# Varying a nanobody against a YdcH family protein

The starting design was a 125-residue nanobody modelled against a largely helical YdcH family protein from Polyangiaceae.

Target sequence: MMKRVTETDSDAERLNHAEMRHRELDERLAELGRHAYLTPSEQLEMAELKKQKLKAKDEIHALRQRTS

Starting nanobody: QVQLVESGGGSVQAGGSLRLSCAASGSFVSLGAMGWFRQAPGKEREGVAALNLNNLERYYADSVKGRFTVSLDNAKNTVYLQMNSLKPEDTALYYCAAIRLVNRGGYAEKNFNYWGQGTQVTVSA

Here is the predicted structure of the unmutated complex.
């Protein structure tokens, strides 16, 4: 149905985005970690944030190897 | 928990342009992708465009490629759909949707966890 289009963003722009996203994910995880308890919705969010953080970290590593 | 709100729909003549907006509230950073679907009367809902929020990869249906552009304003937690060279067949109710975690199933409709209410786009000949 939907098909990928060749990206126009430079590797530097993509790296900047990935680094910003990793930082935002860390900040939200830290915020949740300060709660006395987590609601079921917050527990789901924390689990998903950890997965998104791993993806962002992998992207950063891949891009740094290409641009360094 | 994320809520999605579309805006920017309306009526336009063929050849015209519209820009749809989808503002996300709640945990925007927890989303892996956002996209746009549309449903014309009597038809099944179909994918139009998607943006991977981790790596900025963009995806389009063949029928809109080259005419529609998806983009991100991260500071506003908002994704846009710029629709140019509109045709009467683009007439539909347009939905914003989001995926929590993008996996090998990609951007099929069933993978989208959150949905907006829809905004109507009408293109007259």
């Amino acid at each position: 149905m939907m098909k990928r289009v060749t990206e126009t963003d430079s590797d530097a722009e993509r790296l900047n985005h990935a680094e910003m996203r990793h930082r935002e994910l860390d900040e939200r995880l830290a915020e949740l970690g300060r709660h006395a308890y987590l609601t079921p919705s917050e527990q789901l969010e924390m689990a998903e944030l950890k997965k998104q953080k791993l993806k962002a970290k992998d992207e950063i590593h891949a891009l740094r190897q290409r641009t360094s | 928990q994320v809520q999605l709100v579309e805006s920017g729909g309306g009526s336009v003549q063929a050849g015209g342009s519209l820009r749809l907006s989808c503002a996300a509230s709640g945990s925007f950073v927890s989303l892996g992708a956002m996209g746009w679907f549309r449903q014309a009367p009597g038809k099944e809902r179909e994918g139009v465009a998607a943006l991977n929020l981790n790596n900025l990869e963009r995806y389009y249906a063949d029928s809109v490629k080259g005419r529609f552009t998806v983009s991100l304003d991260n500071a506003k937690n908002t994704v846009y759909l710029q629709m140019n060279s509109l045709k009467p067949e683009d007439t539909a109710l347009y939905y914003c949707a989001a995926i929590r975690l993008v996996n090998r199933g990609g951007y099929a409709e069933k993978n989208f966890n959150y949905w907006g209410q829809g905004t109507q786009v009408t293109v007259s000949a």

Numbering runs sequentially along each chain, without an antibody scheme. Nothing here was made or tested at the bench; all structures and binding effects were computed.

The binder's CDR2 and nearby framework lay along the target's N-terminal stretch, M2 to D9, while all three CDR loops met the target's helices. Each trial altered the template, the best design so far, and only improvements were carried forward.

## 1. Positions 31 and 101

The changes were L to I at position 31, whose backbone hydrogen-bonded to target R21, and L to P at position 101, which rested against target K51 and K55. Our model estimated that the pair diminished binding. I31 kept its bond, but P101 moved to target E48, and binder R100 lost its contacts. Proline may have distorted CDR3, though neither change was tested alone.

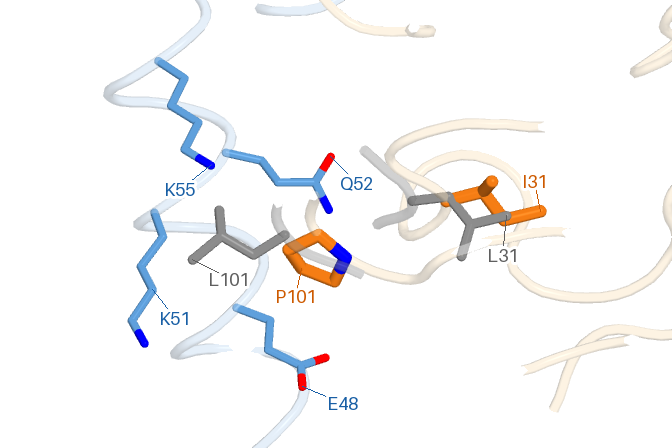
L101P and L31I near target E48, K51, Q52 and K55, with old side chains gray, new ones orange and target residues blue. These views use one predicted model apiece and draw its polar contacts as dashes; the text counts only contacts that most of the models share.

## 2. Position 53

L to P at position 53 replaced a residue whose backbone bonded to target H17. With proline applied, predicted binding was roughly maintained, and the template stayed. That bond survived while CDR1 traded some contacts, suggesting that the leucine side chain contributed little.

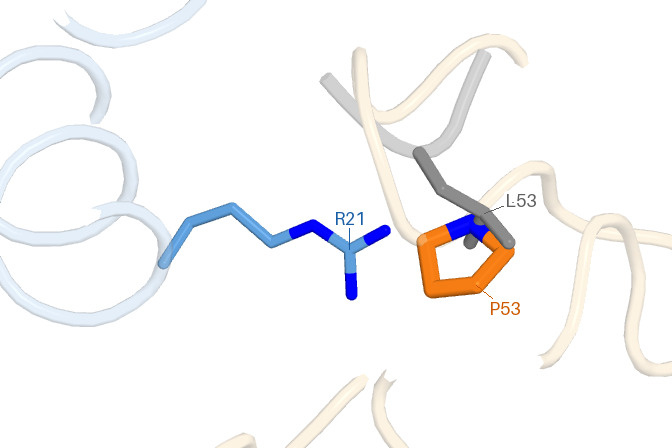
L53P with target R21.

## 3. Positions 56 and 59

This trial combined L to D at position 56, which lay against target H17, with Y to F at position 59, which covered target M2, K3 and R4. Swapped into the template, they severely impaired predicted binding. No reliable binding arrangement emerged. Replacing a hydrophobic contact with a charge seemed the harsher change, but their effects could not be separated.

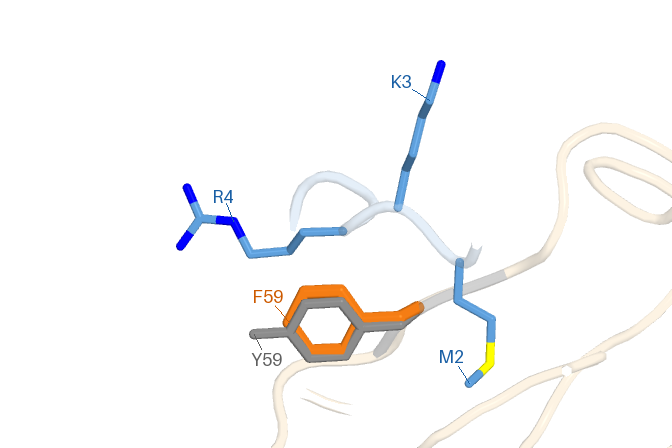
Y59F, laid onto the earlier design's pose, with target M2, K3 and R4.

## 4. Positions 53 and 56

Both leucines contacting target H17 changed: L to V at position 53 and L to Q at position 56. Given these changes, the model expected greatly diminished binding. It could not place the nanobody with confidence. Since position 53 had tolerated proline, suspicion fell on losing L56.

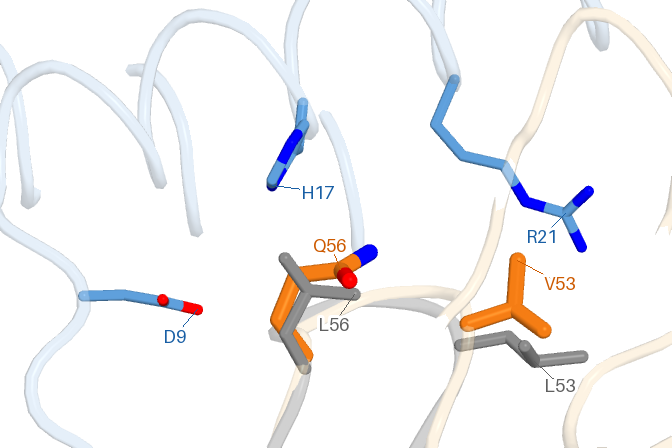
L56Q and L53V with target D9, H17 and R21.

## 5. Position 57

E to K at position 57 reversed a charge that formed a salt bridge with target R4 but sat near target E7. Our model estimated that binding hardly changed, so glutamate stayed. Lysine still touched both residues but now faced the positive target R4 and R14. Either charge probably met both attraction and repulsion here.

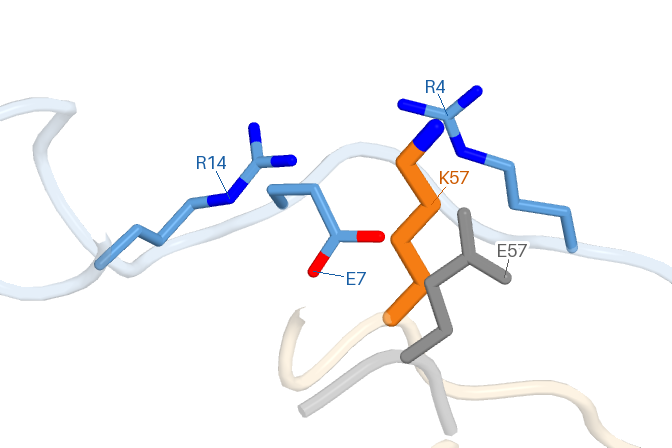
E57K with target R4, E7 and R14.

## 6. Position 58

R to S at position 58 replaced a residue that paired backbones with target V5 and formed a salt bridge with target D9. With serine applied, predicted binding was sharply reduced. The backbone bond remained but the salt bridge vanished, pointing to the long, positive side chain as an anchor.

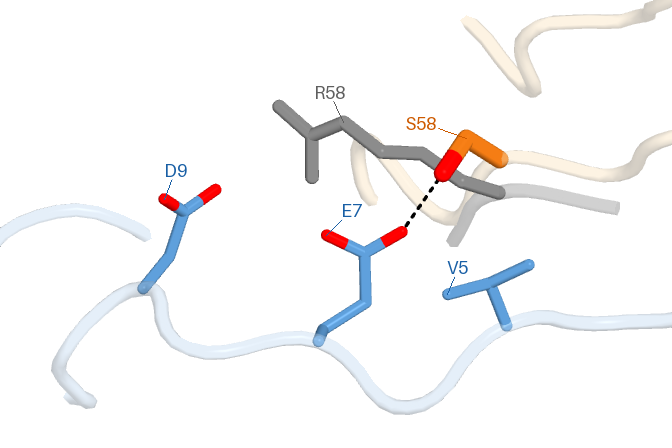
R58S with target V5, E7 and D9.

## 7. Position 56

L to Y at position 56 enlarged the side chain resting on target H17. Swapped into the template, it badly impaired modelled binding. Tyrosine still reached that histidine, but binder L53 lost its bond to it, and binder E57 left target E7. With the earlier polar replacements, this suggested a site suited to leucine's size and hydrophobicity.

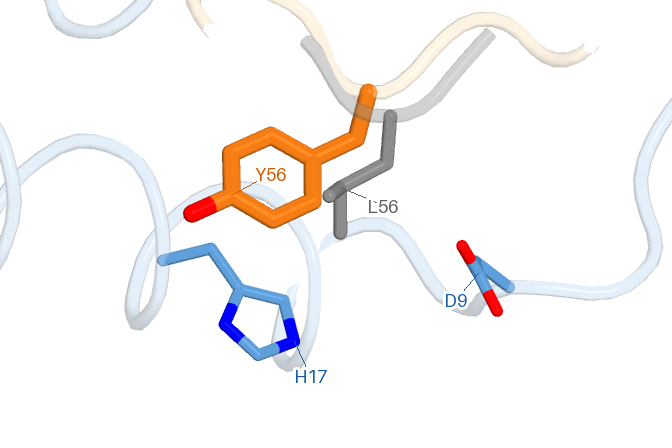
L56Y with target D9 and H17.

## 8. Position 59

Y to D at position 59 removed the ring covering target M2, K3 and R4. Given aspartate, the model expected much weaker binding. It only grazed target M2 and R4, and neighboring contacts disappeared, including binder R58's backbone bond to target V5. Favorable charge apparently could not replace a broad packing surface.

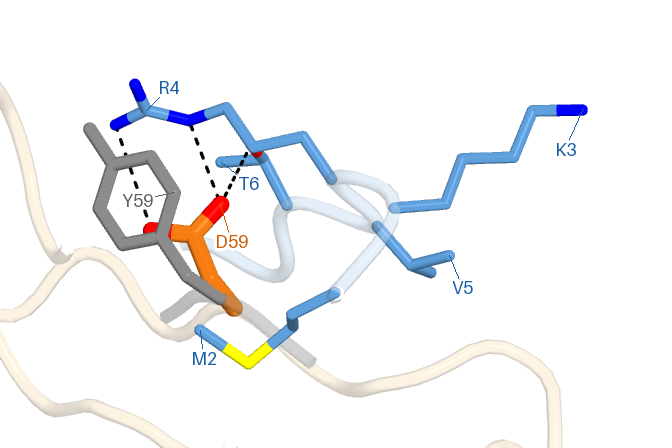
Y59D with target M2, K3, R4, V5 and T6.

## 9. Positions 30 and 54

S to Y at position 30 accompanied N to L at position 54. The serine had touched target L49 and bonded to target Q52 through its backbone; the asparagine had hydrogen-bonded to target R21 and Q52. Our model estimated that the pair greatly diminished binding. Y30 gained a bond to target E45, but both positions lost their earlier bonds, and binder V29 lost its bond to target R21. Added bulk at either site may have displaced CDR1.

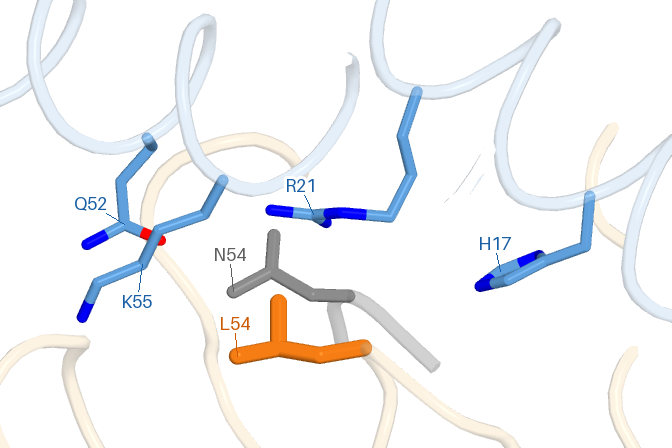
N54L with target H17, R21, Q52 and K55.

## 10. Positions 54 and 58

N to Q at position 54 lengthened the amide bonded to target R21 and Q52, while R to G at position 58 removed the partner of target D9. With both applied, predicted binding fell steeply. The model found no dependable placement. Losing the salt bridge could have sufficed, as trial 6 suggested, leaving glutamine's effect unknown.

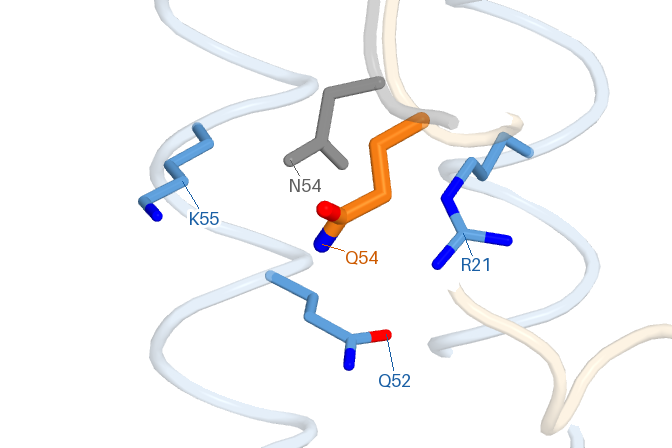
N54Q with target R21, Q52 and K55.

## 11. Position 59

Y to Q at position 59 put a neutral amide where the ring met target M2, K3 and R4. Swapped into the template, it impaired predicted binding. Glutamine kept the first two contacts but missed R4. Although binder Y107 now reached target M2, the smaller side chain probably covered too little.

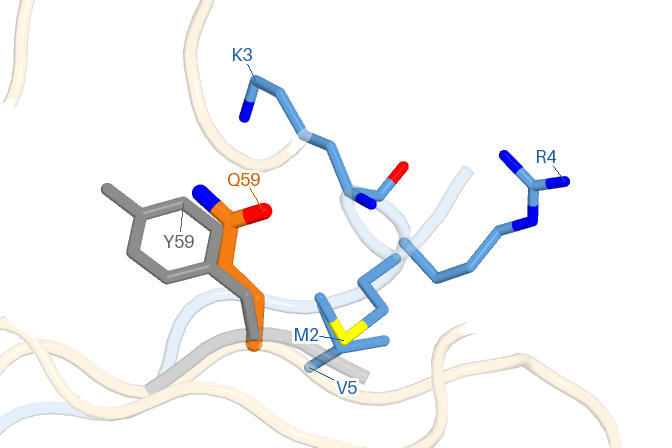
Y59Q with target M2, K3, R4 and V5.

## 12. Positions 30 and 59

The changes were S to T at position 30, beside target L49 and Q52, and Y to R at position 59, over target M2, K3 and R4. Given both, the model expected essentially unaltered binding, and neither was kept. All these contacts persisted, and T30 also touched target E45. Arginine's long chain and flat tip may have substituted for the ring despite the nearby positive charges.

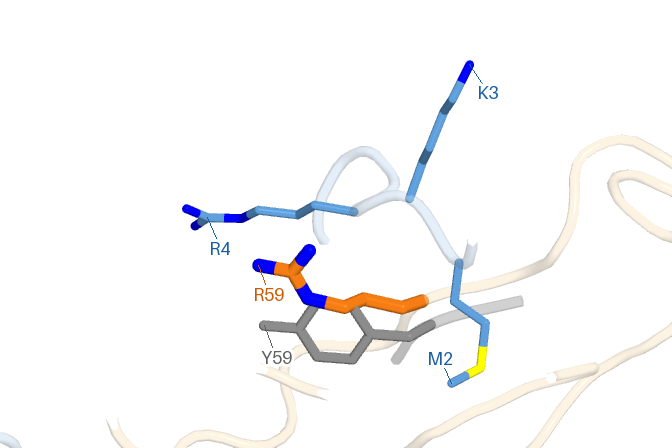
Y59R with target M2, K3 and R4.

## 13. Position 59

Y to I at position 59 offered target M2, K3 and R4 a branched hydrocarbon instead of a ring. Our model estimated that this diminished binding. Isoleucine touched all three, but binder R58 lost its backbone bond to target V5, and binder E57 left target E7. Reach and shape seemed to matter more than hydrophobicity alone.

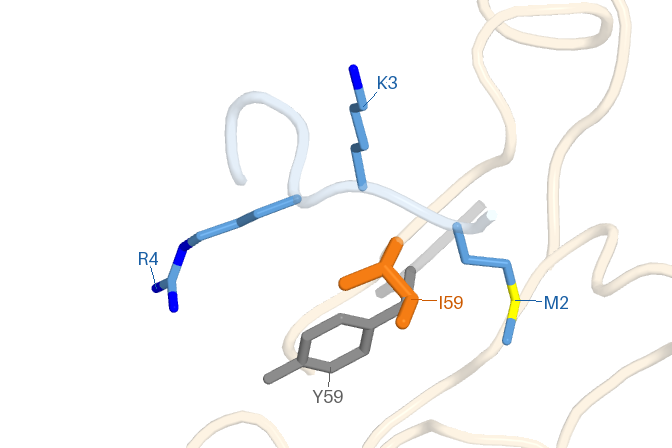
Y59I with target M2, K3 and R4.

## 14. Position 100

R to T at position 100 shortened a residue that lay against target E48 and bonded through its backbone to target Q52. With threonine applied, predicted binding was enhanced, and this became the template. T100 made no persistent contact, but its surroundings rearranged: binder S30 replaced S27 in bonding to target E45, and binder L101 reached target E48. Removing bulk may have let the loops settle, although the contacts did not clearly explain the gain.

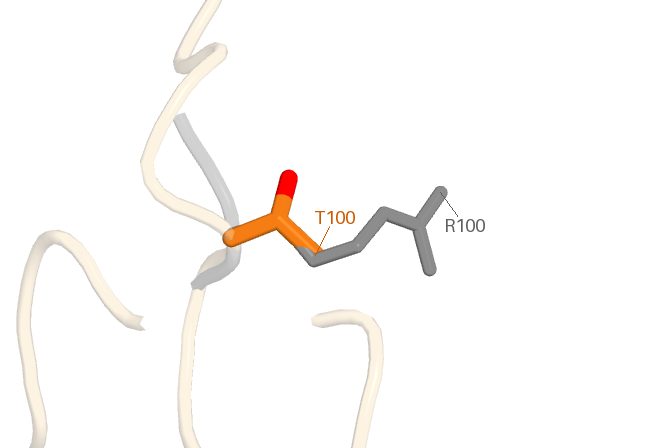
R100T, with the old binder laid onto the new pose and no target residue close enough to draw.

## 15. Position 30

S to D at position 30 changed the residue now hydrogen-bonded to target E45. Swapped into the template, it impaired predicted binding. The bond disappeared and aspartate sat against that glutamate, making charge repulsion the likely cause.

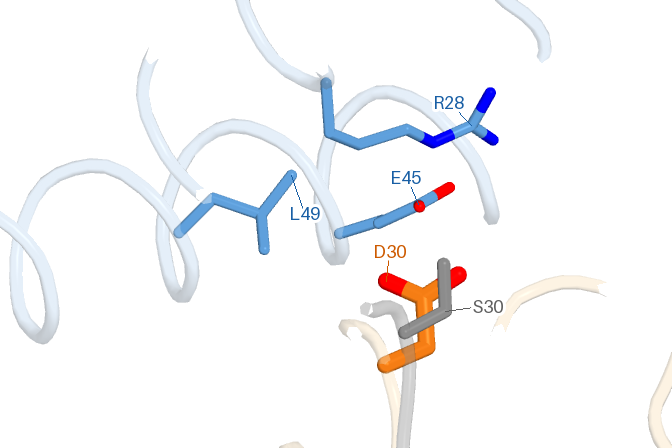
S30D with target R28, E45 and L49.

## 16. Positions 54 and 101

N to V at position 54 removed the amide bonded to target R21 and Q52, and L to P at position 101 replaced a side chain now touching target E48, L49 and Q52. Given both, the model expected far weaker binding. Each new residue only brushed the target. Proline at 101 had also featured in trial 1's decline, making it a plausible cause.

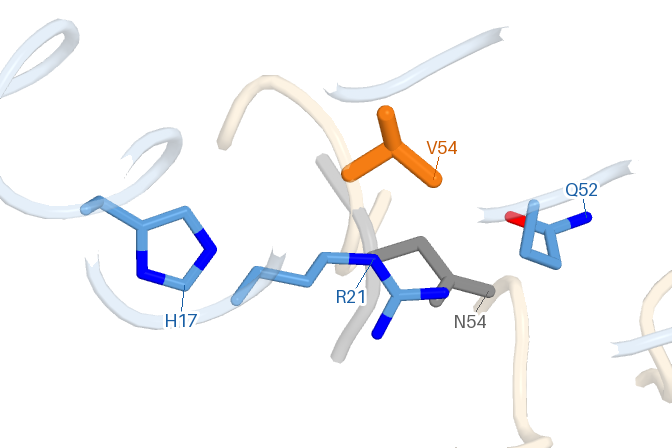
N54V with target H17, R21 and Q52.

## 17. Positions 54 and 103

N to V at position 54, again removing the bonds to target R21 and Q52, came with N to D at position 103, which had no lasting target contact. Our model estimated that the pair boosted binding, and both were kept. V54 rested against target K55, binder S27 regained its bond to target E45, and D103 stayed out of steady contact. Valine may have suited the lysine's hydrocarbon stem, but neither change could be credited alone. Its tolerance here further implicated proline in trial 16.

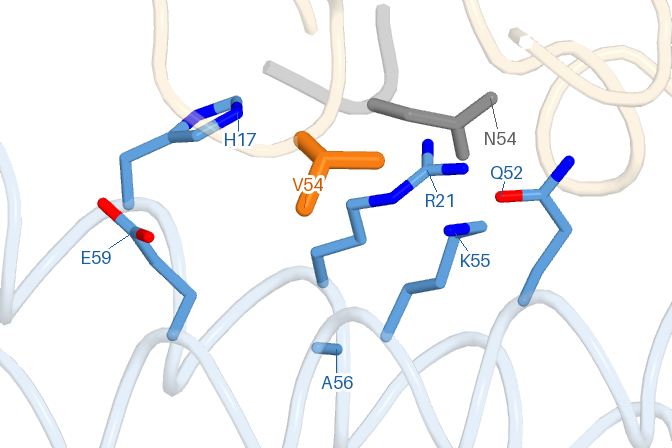
N54V with target H17, R21, Q52, K55, A56 and E59.

## The final design and what the target wants

The best design carried N54V, R100T and N103D and was predicted to bind far better than the start.

Final nanobody: QVQLVESGGGSVQAGGSLRLSCAASGSFVSLGAMGWFRQAPGKEREGVAALNLVNLERYYADSVKGRFTVSLDNAKNTVYLQMNSLKPEDTALYYCAAITLVDRGGYAEKNFNYWGQGTQVTVSA

Its interface was modelled confidently, with binder T100 touching target E48 and Q52, and binder L101 back against target K51 and K55.

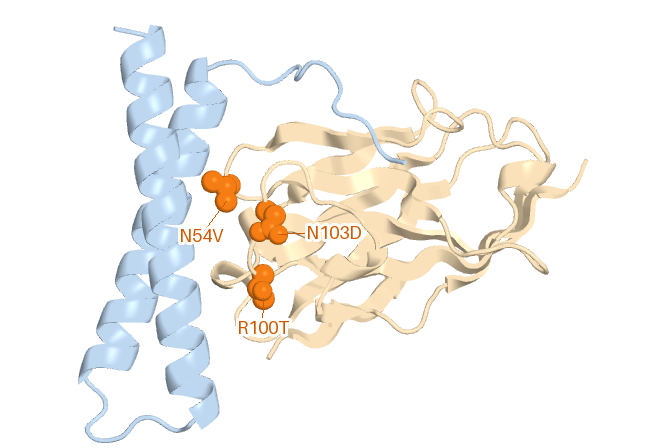
The final complex, with the target pale blue, the binder pale orange and side chains differing from the start as orange spheres.

The predictions favored a CDR2 fitted closely to the target's N-terminal stretch and adjoining helix: leucine at binder position 56 against target H17, arginine at 58 for target D9, and a large side chain at 59, tyrosine or possibly arginine, across target M2 to R4. Positions 53 and 57 were more forgiving.

Elsewhere on the helices, they favored a small, neutral residue at binder position 30, threonine over arginine at 100, and leucine at 101. Valine at 54 was favored together with aspartate at 103. They argued against shortening 58 or 59, placing an acid beside target E45 and, less certainly because these changes came in pairs, proline at 101 or polar residues at 56, where bulky tyrosine also fared poorly.